Student: How can a nanobody grip a helical surface where greasy side chains lie among acidic and basic ones? The target is a MarR family DNA-binding transcriptional regulator from Frisingicoccus.

Target: MDKKFLPCVCMSARRAANALTAYYDKMFGPLKITVTQFSLMINIKSAGTTNITDLTRVVKLDKSTLTRTLAPLVEAGYIYSERGQNRREVLLSLTEKGQQKMAEAFPIWRKMQQEMIELLGGEQEAEKFVDTLIRLQELKQR

Starting nanobody: QVQLQESGGGLVQAGGSLRLSCAASGSISSANTMGWYRQAPGKQREFVAISQRRITDYAGSVKGRFTISRDNAKNTVYLQMNSLEPEDTAVYYCNVNQGVDFYWGQGTQVTVSA

Here is the predicted structure of the unmutated complex.
Amino acid sequence: MDKKFLPCVCMSARRAANALTAYYDKMFGPLKITVTQFSLMINIKSAGTTNITDLTRVVKLDKSTLTRTLAPLVEAGYIYSERGQNRREVLLSLTEKGQQKMAEAFPIWRKMQQEMIELLGGEQEAEKFVDTLIRLQELKQR
Amino acid sequence: QVQLQESGGGLVQAGGSLRLSCAASGSISSANTMGWYRQAPGKQREFVAISQRRITDYAGSVKGRFTISRDNAKNTVYLQMNSLEPEDTAVYYCNVNQGVDFYWGQGTQVTVSA
């Protein structure tokens, strides 16, 4: 009835996500990684060693999507993949090459994060923005 | 900088319950992910549970027995562990994930005797 004053929330979020992804990927371009790849490697680095099942829960991706996204990182030599004691389990960790790539990427990510904080009007406003994005993700829980 | 302090571990008989707490000091928001991991001797650290706002998730081996909860006013996350089994014996670690900054507690020992 009266909520028509807002642009479509869904389309607005999609356009924002696309623009952010494109900007971060451009800034990561010299390192030949994407923001999605950076995000995966940070989560693996944090865990030290993890497996695909545990990682899906942390990054909130389904297993097939995660497997496809990991494949180029294993091929590039950034992620080491090996069978655990249970041979059905695949363990993941960063290689030395992956650790070095993350060390190079982190300052670039930090600069971009500061730019976003400024664009959003400061730390408090950026926090509110991210919190709103997480609230929208709660829709996945029905 | 965030510092984490776990508490509530101890020795309990199989079938018993324990409640772990993890108090975080420093700058934390409800948007940050807090979670629990565990490591048994000779094994890899494994995921137990996470909480981000109202989103929760659990490892299959603990689902239905463990409940993660969070008091954002106190920057504290809890793990209610019911129907404990000897296989739950491990050091339990609290974790805060702020995207690229990750913080771990020192861990608290949980021992479940038969």

Tutor: It has to cover nonpolar patches without stranding charges. Nothing here is measured in a lab: structures are computed, and each effect is judged from a model's assessment of the interface. Numbering runs sequentially along each chain, not by an antibody scheme. Mutations are always in the binder.

Student: Binder Arg53 forms salt bridges with target Asp131 and Glu138, Tyr58's backbone hydrogen-bonds to target Arg57, and Phe102 rests on target Ile42, Asn43 and Ser46. Might Arg53→Asn, Tyr58→Ser and Phe102→Tyr together be expected to weaken binding?

Tutor: Yes, far poorer binding is expected. No reliable complex emerges. The lost positive charge may matter, but no mutation is isolated.

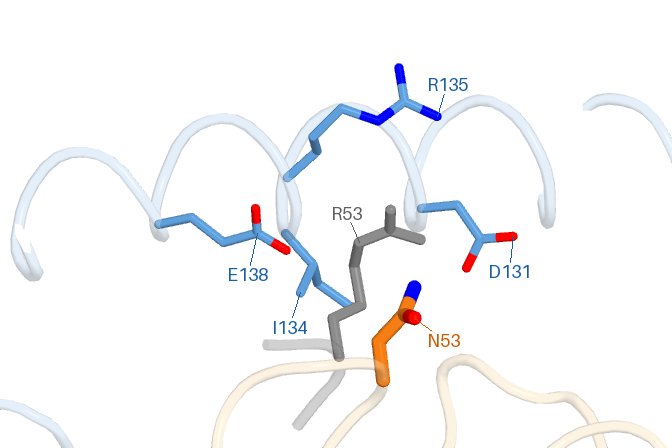
Arg53→Asn near target Asp131, Ile134, Arg135 and Glu138, with the old side chain gray, the new orange and the target blue. The close-ups each come from a single predicted structure, whose polar contacts are dashed; the text follows the consensus of the predictions, so the two can differ.

Student: Binder Asp57 pairs with target Arg57. Up, down or flat: how does Asp57→Trp affect predicted binding?

Tutor: Sharply down, with no convincing placement. A bulky neutral ring probably cannot replace that charge pair.

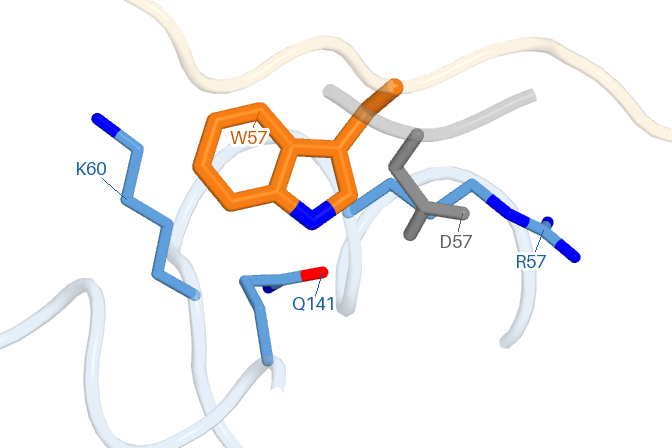
Asp57→Trp near target Arg57, Lys60 and Gln141.

Student: Ala31 in CDR1 grazes target Ile134. Is Ala31→Ser predicted to harm or help?

Tutor: Help, apparently. Serine hydrogen-bonds to target Asp131, plausibly anchoring the loop with little added bulk. This becomes the running best.

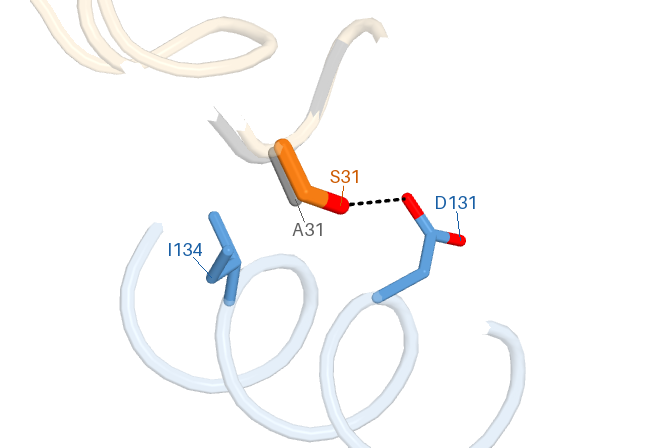
Ala31→Ser near target Asp131 and Ile134.

Student: Asn97 in CDR3 brushes target Asn43. Does Asn97→Leu improve modelled recognition?

Tutor: No, it worsens greatly. Leucine finds no steady partner, binder Asp57 loses its salt bridge, and binder Glu46 approaches the like-charged target Asp54. That suggests an unfavorable shift in this design's docking.

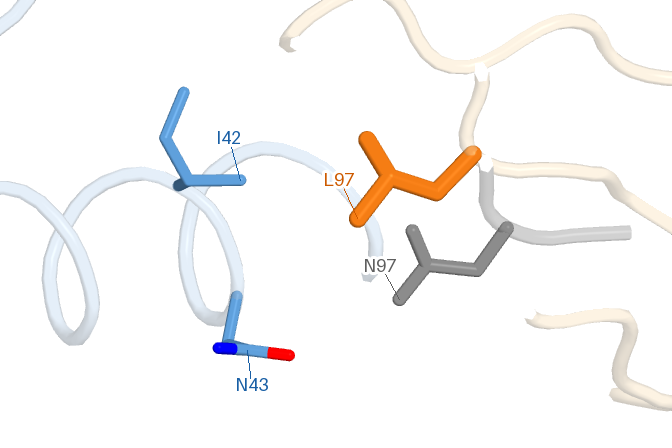
Asn97→Leu near target Ile42 and Asn43.

Student: Thr33 has no steady contact, while Val100 nestles against target Phe38, Ile42, Phe106 and Trp109. Might Thr33→Val and Val100→Ile, with Asn97→Leu, be expected to bind more poorly?

Tutor: Yes, much poorer binding is expected. Val33 and Leu97 make no lasting contact, and Ile100 misses Phe38. Binder Asp57's salt bridge and Gln52's hydrogen bond to target Lys60 vanish, perhaps through a similar shift.

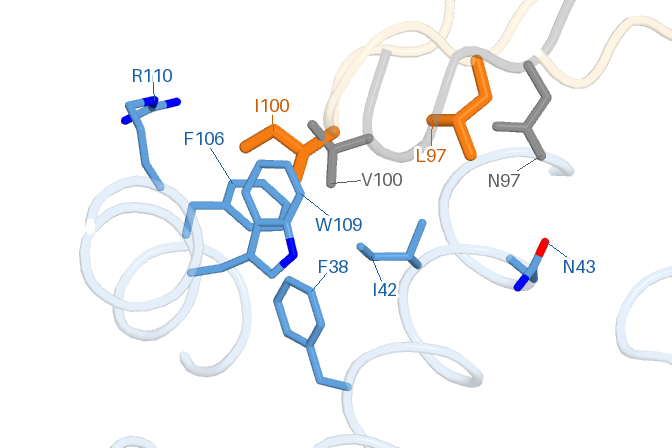
Val100→Ile and Asn97→Leu near target Phe38, Ile42, Asn43, Phe106 and Trp109.

Student: Take Arg53→Tyr alone, in CDR2, where arginine links target Asp131 and Glu138. Is predicted binding up, down or flat?

Tutor: Far down, and no credible complex forms. Those two acids seem to need a positive partner.

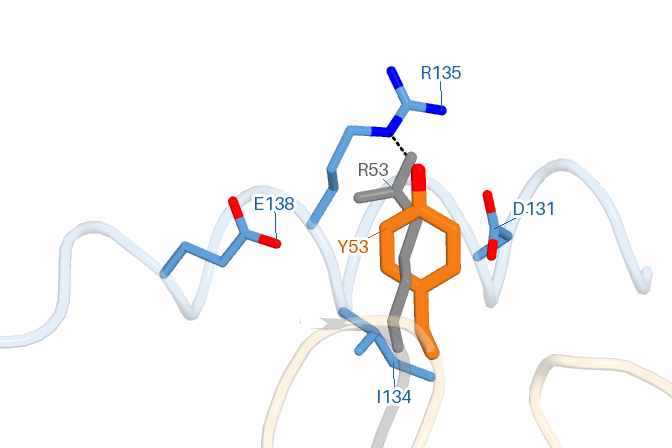
Arg53→Tyr near target Asp131, Ile134, Arg135 and Glu138.

Student: At the acid pair, beside target Asn43 and on the greasy patch, respectively, are Arg53→Gly, Asn97→Leu and Val100→Ile predicted to harm or help?

Tutor: Harm, and badly. Ile100 keeps valine's partners, but Leu97 has no steady one and Gly53 only skims target Ile134 and Glu138. The missing salt bridges likely contribute.

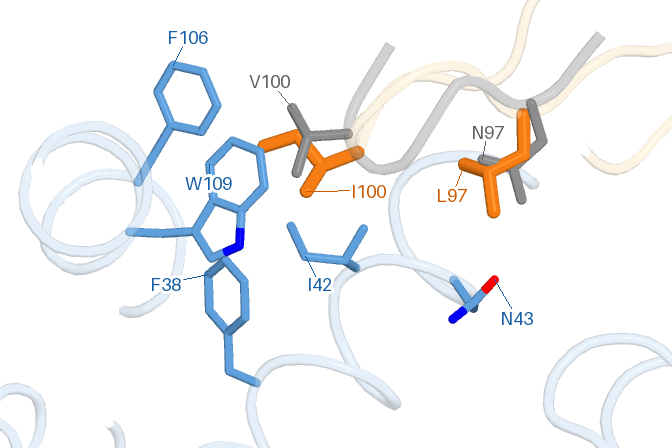
Val100→Ile and Asn97→Leu near target Phe38, Ile42, Asn43, Phe106 and Trp109.

Student: Tyr58 holds target Arg57 through its backbone. Does Tyr58→Phe improve predicted recognition?

Tutor: No, it is about the same. Phe58 only brushes Arg57, while binder Ile55 gains target Gln141. The hydroxyl seems dispensable, but the running best keeps tyrosine.

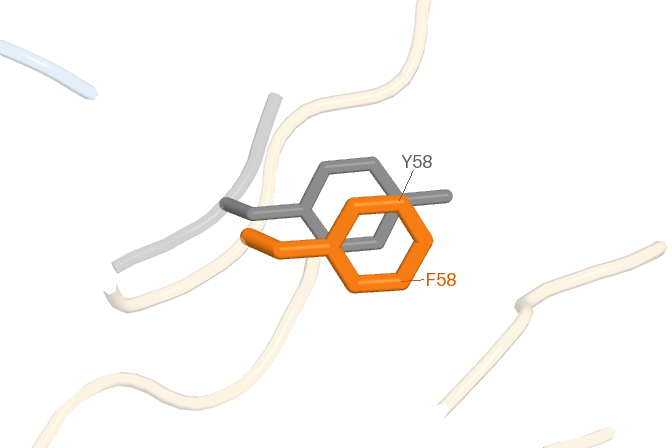
Tyr58→Phe, with no target residue close enough to draw.

Student: Ile50 lightly touches target Arg57 and Val58. Might Ile50→Phe, with Arg53→Trp at the acid pair and Tyr58→Glu beside Arg57, be expected to weaken binding?

Tutor: Yes, a large drop is expected. Phe50 meets target Lys60 and Glu58 keeps the backbone bond. Trp53 hydrogen-bonds to target Glu138, probably a poor substitute for salt bridges, and binder Arg54 loses its backbone bond to that acid.

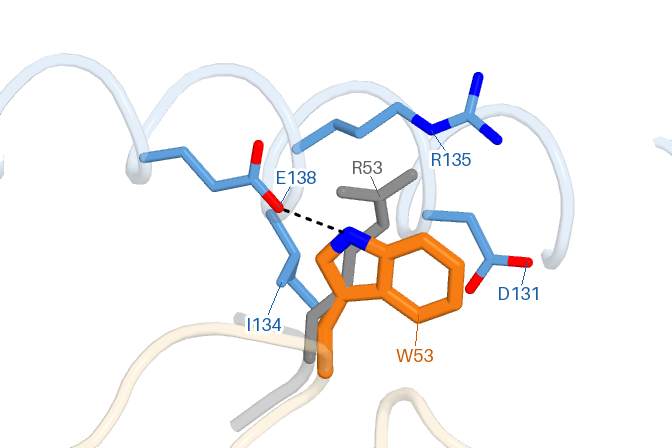
Arg53→Trp near target Asp131, Ile134, Arg135 and Glu138.

Student: Ser31 bonds to target Asp131, Asn32 has no steady partner, and Asn97 grazes target Asn43. With Ser31→Ile, Asn32→Ala and Asn97→Phe, is predicted binding up, down or flat?

Tutor: Steeply down. Ile31 trades the hydrogen bond for packing on target Glu127, Val130, Asp131 and Ile134, Phe97 reaches target Ile42, and Ala32 stays free. These contacts don't explain so large a drop.

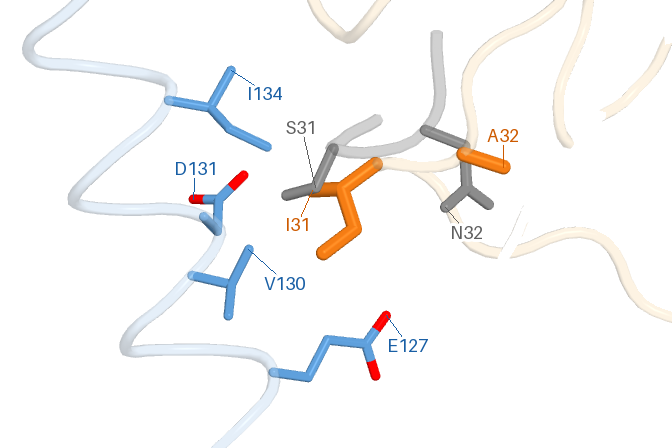
Ser31→Ile and Asn32→Ala near target Glu127, Val130, Asp131 and Ile134.

Student: Ile50 skims target Arg57 and Val58, Val100 covers the greasy patch, and Phe102 touches target Ile42 and Ser46. Are Ile50→Gln, Val100→Glu and Phe102→Leu predicted to harm or help?

Tutor: Harm, considerably. Gln50 bonds to target Arg57's backbone and Glu100 pairs with target Arg110, but CDR3 lets go of Phe38 and Ile42, and binder Asp57's salt bridge breaks. A charge probably suits that nonpolar patch poorly.

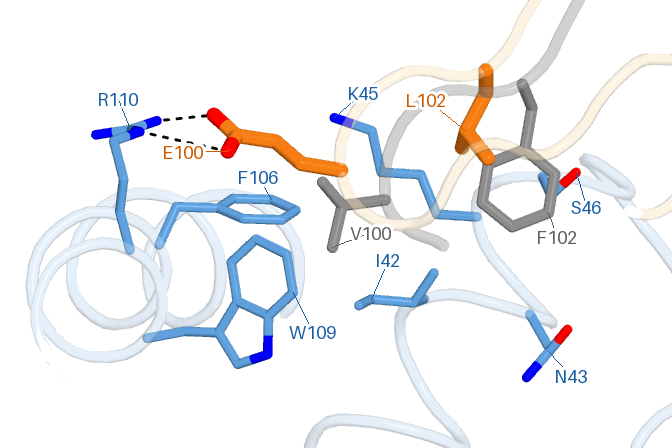
Val100→Glu and Phe102→Leu near target Ile42, Ser46, Phe106, Trp109 and Arg110.

Student: Binder Arg54's backbone bonds to target Glu138. Does Arg54→Tyr, with Ile50→Val beside target Val58 and Phe102→Asn beside target Ile42, improve modelled recognition?

Tutor: No, it worsens greatly, leaving no dependable complex. Lost nonpolar bulk may contribute, though the three effects cannot be separated.

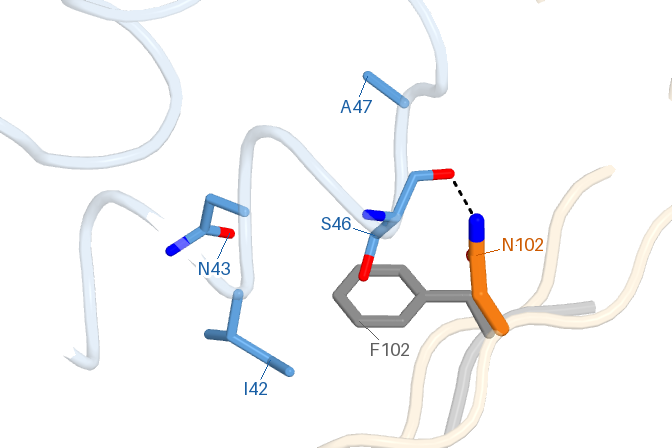
Phe102→Asn near target Ile42, Asn43, Ser46 and Ala47.

Student: Ser30 now grazes target Asp131, Ser31 bonds to it, and Thr33 has no steady partner. Might Ser30→Arg, Ser31→Leu and Thr33→Ala be expected to weaken binding?

Tutor: No, it should bind better, and becomes the running best. Arg30 forms a salt bridge with Asp131, Leu31 lies against target Glu127, Val130, Asp131 and Ile134, and Ala33 stays free. Charge pairing beside nonpolar packing plausibly suits this helix, though the credit is shared.

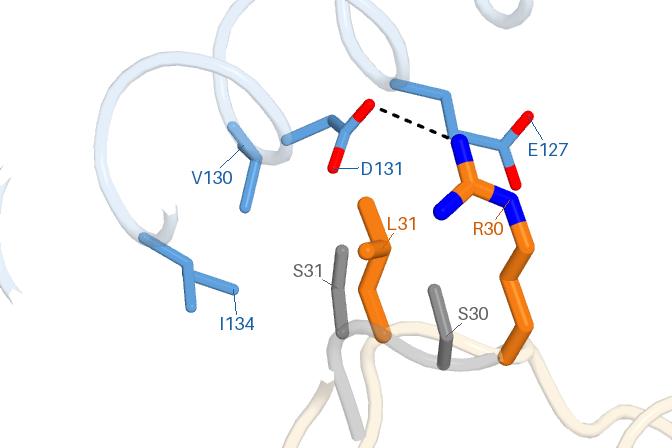
Ser31→Leu and Ser30→Arg near target Glu127, Val130, Asp131 and Ile134.

Student: Asn32 has no steady contact, Asn97 brushes target Asn43 and Val58, and Val100 sits on the greasy patch. With Asn32→Ala, Asn97→Leu and Val100→Ile, is predicted binding up, down or flat?

Tutor: Up, so all three join the running best. Ala32 stays free, Leu97 grazes target Ile42 and Asn43, and Ile100 adds target Arg110 to valine's partners. Binder Arg30 also pairs with target Glu127. Each mutation appeared in a poorer design earlier, so the remodelled CDR1 may change how they fit.

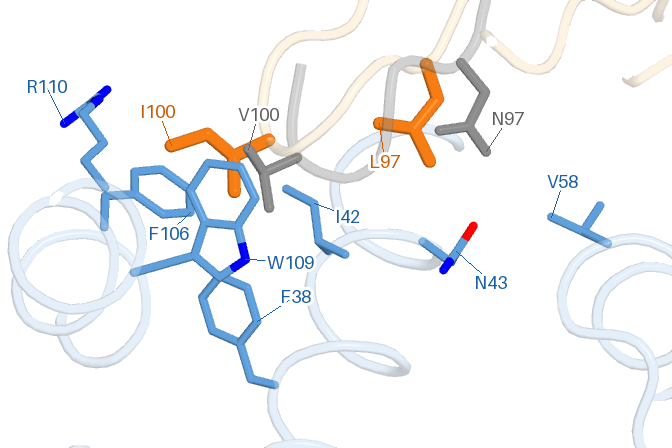
Val100→Ile and Asn97→Leu near target Phe38, Ile42, Asn43, Phe106, Trp109 and Arg110.

Student: Leu31 rests on target Glu127, Val130, Asp131 and Ile134. Is Leu31→Tyr predicted to harm or help?

Tutor: Harm, substantially, despite keeping those partners and hydrogen-bonding to Asp131 and Glu127's backbone. Binder Gln52 and Arg53 lose some packing, so the ring may displace its neighbors, but the contacts explain little.

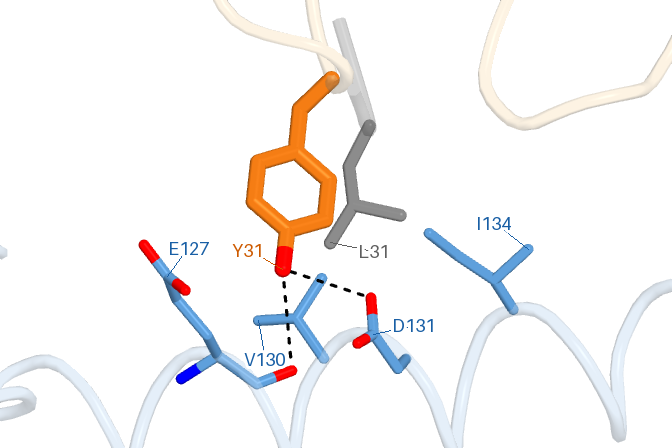
Leu31→Tyr near target Glu127, Val130, Asp131 and Ile134.

Student: Phe102 lies against target Ile42, Lys45 and Ser46. Does Phe102→Trp improve predicted recognition?

Tutor: No, it worsens greatly. Tryptophan hydrogen-bonds to target Asn43 and touches Ser46, Ala47 and Val58, but leaves Ile42, while binder Ile100 loses target Phe38. The larger ring probably unseats CDR3.

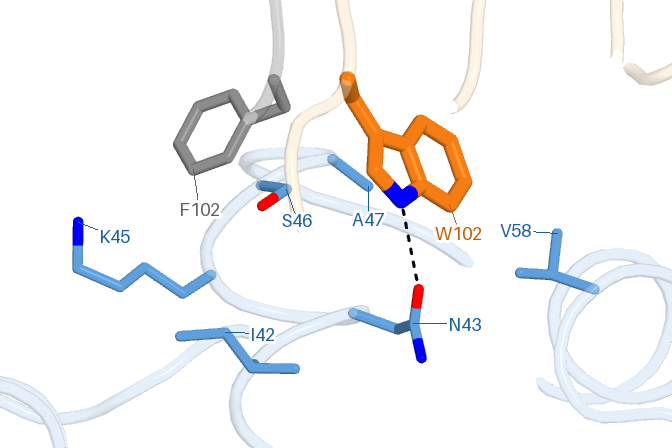
Phe102→Trp near target Ile42, Asn43, Lys45, Ser46, Ala47 and Val58.

Student: Which design is best overall?

Tutor: The one carrying Ser30→Arg, Ala31→Leu, Asn32→Ala, Thr33→Ala, Asn97→Leu and Val100→Ile. Its interface is confidently modelled, and it is predicted to bind far better than the start.

Final nanobody: QVQLQESGGGLVQAGGSLRLSCAASGSISRLAAMGWYRQAPGKQREFVAISQRRITDYAGSVKGRFTISRDNAKNTVYLQMNSLEPEDTAVYYCNVLQGIDFYWGQGTQVTVSA

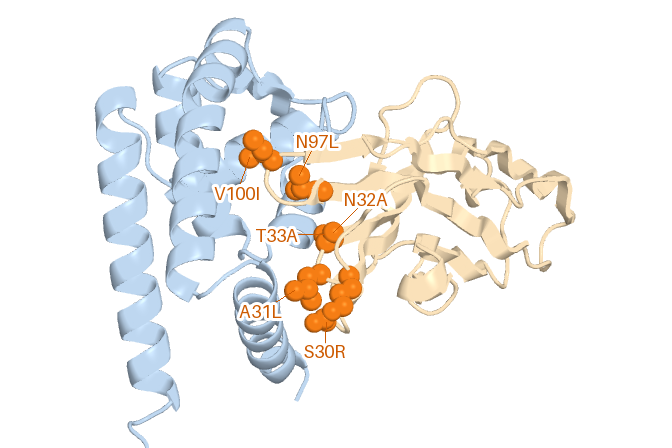
The whole final complex, with the target pale blue, the binder pale orange and side chains that differ from the start as orange spheres.

Student: What does this target want from a binder?

Tutor: The predictions favor arginines at binder positions 30 and 53 facing target Glu127, Asp131 and Glu138, and aspartate at 57 opposite target Arg57. They favor leucine at 31 against target Val130 and Ile134, a branched nonpolar residue at 100 on target Phe38, Ile42, Phe106 and Trp109, and phenylalanine at 102. Position 58 tolerates either tyrosine or phenylalanine, while leucine at 97 depends on its surroundings.

They argue against removing the charges at 53 or 57, against tyrosine at 31 or tryptophan at 102, and more tentatively against an acid at 100. An extra hydrogen bond does not appear to make up for a poor fit.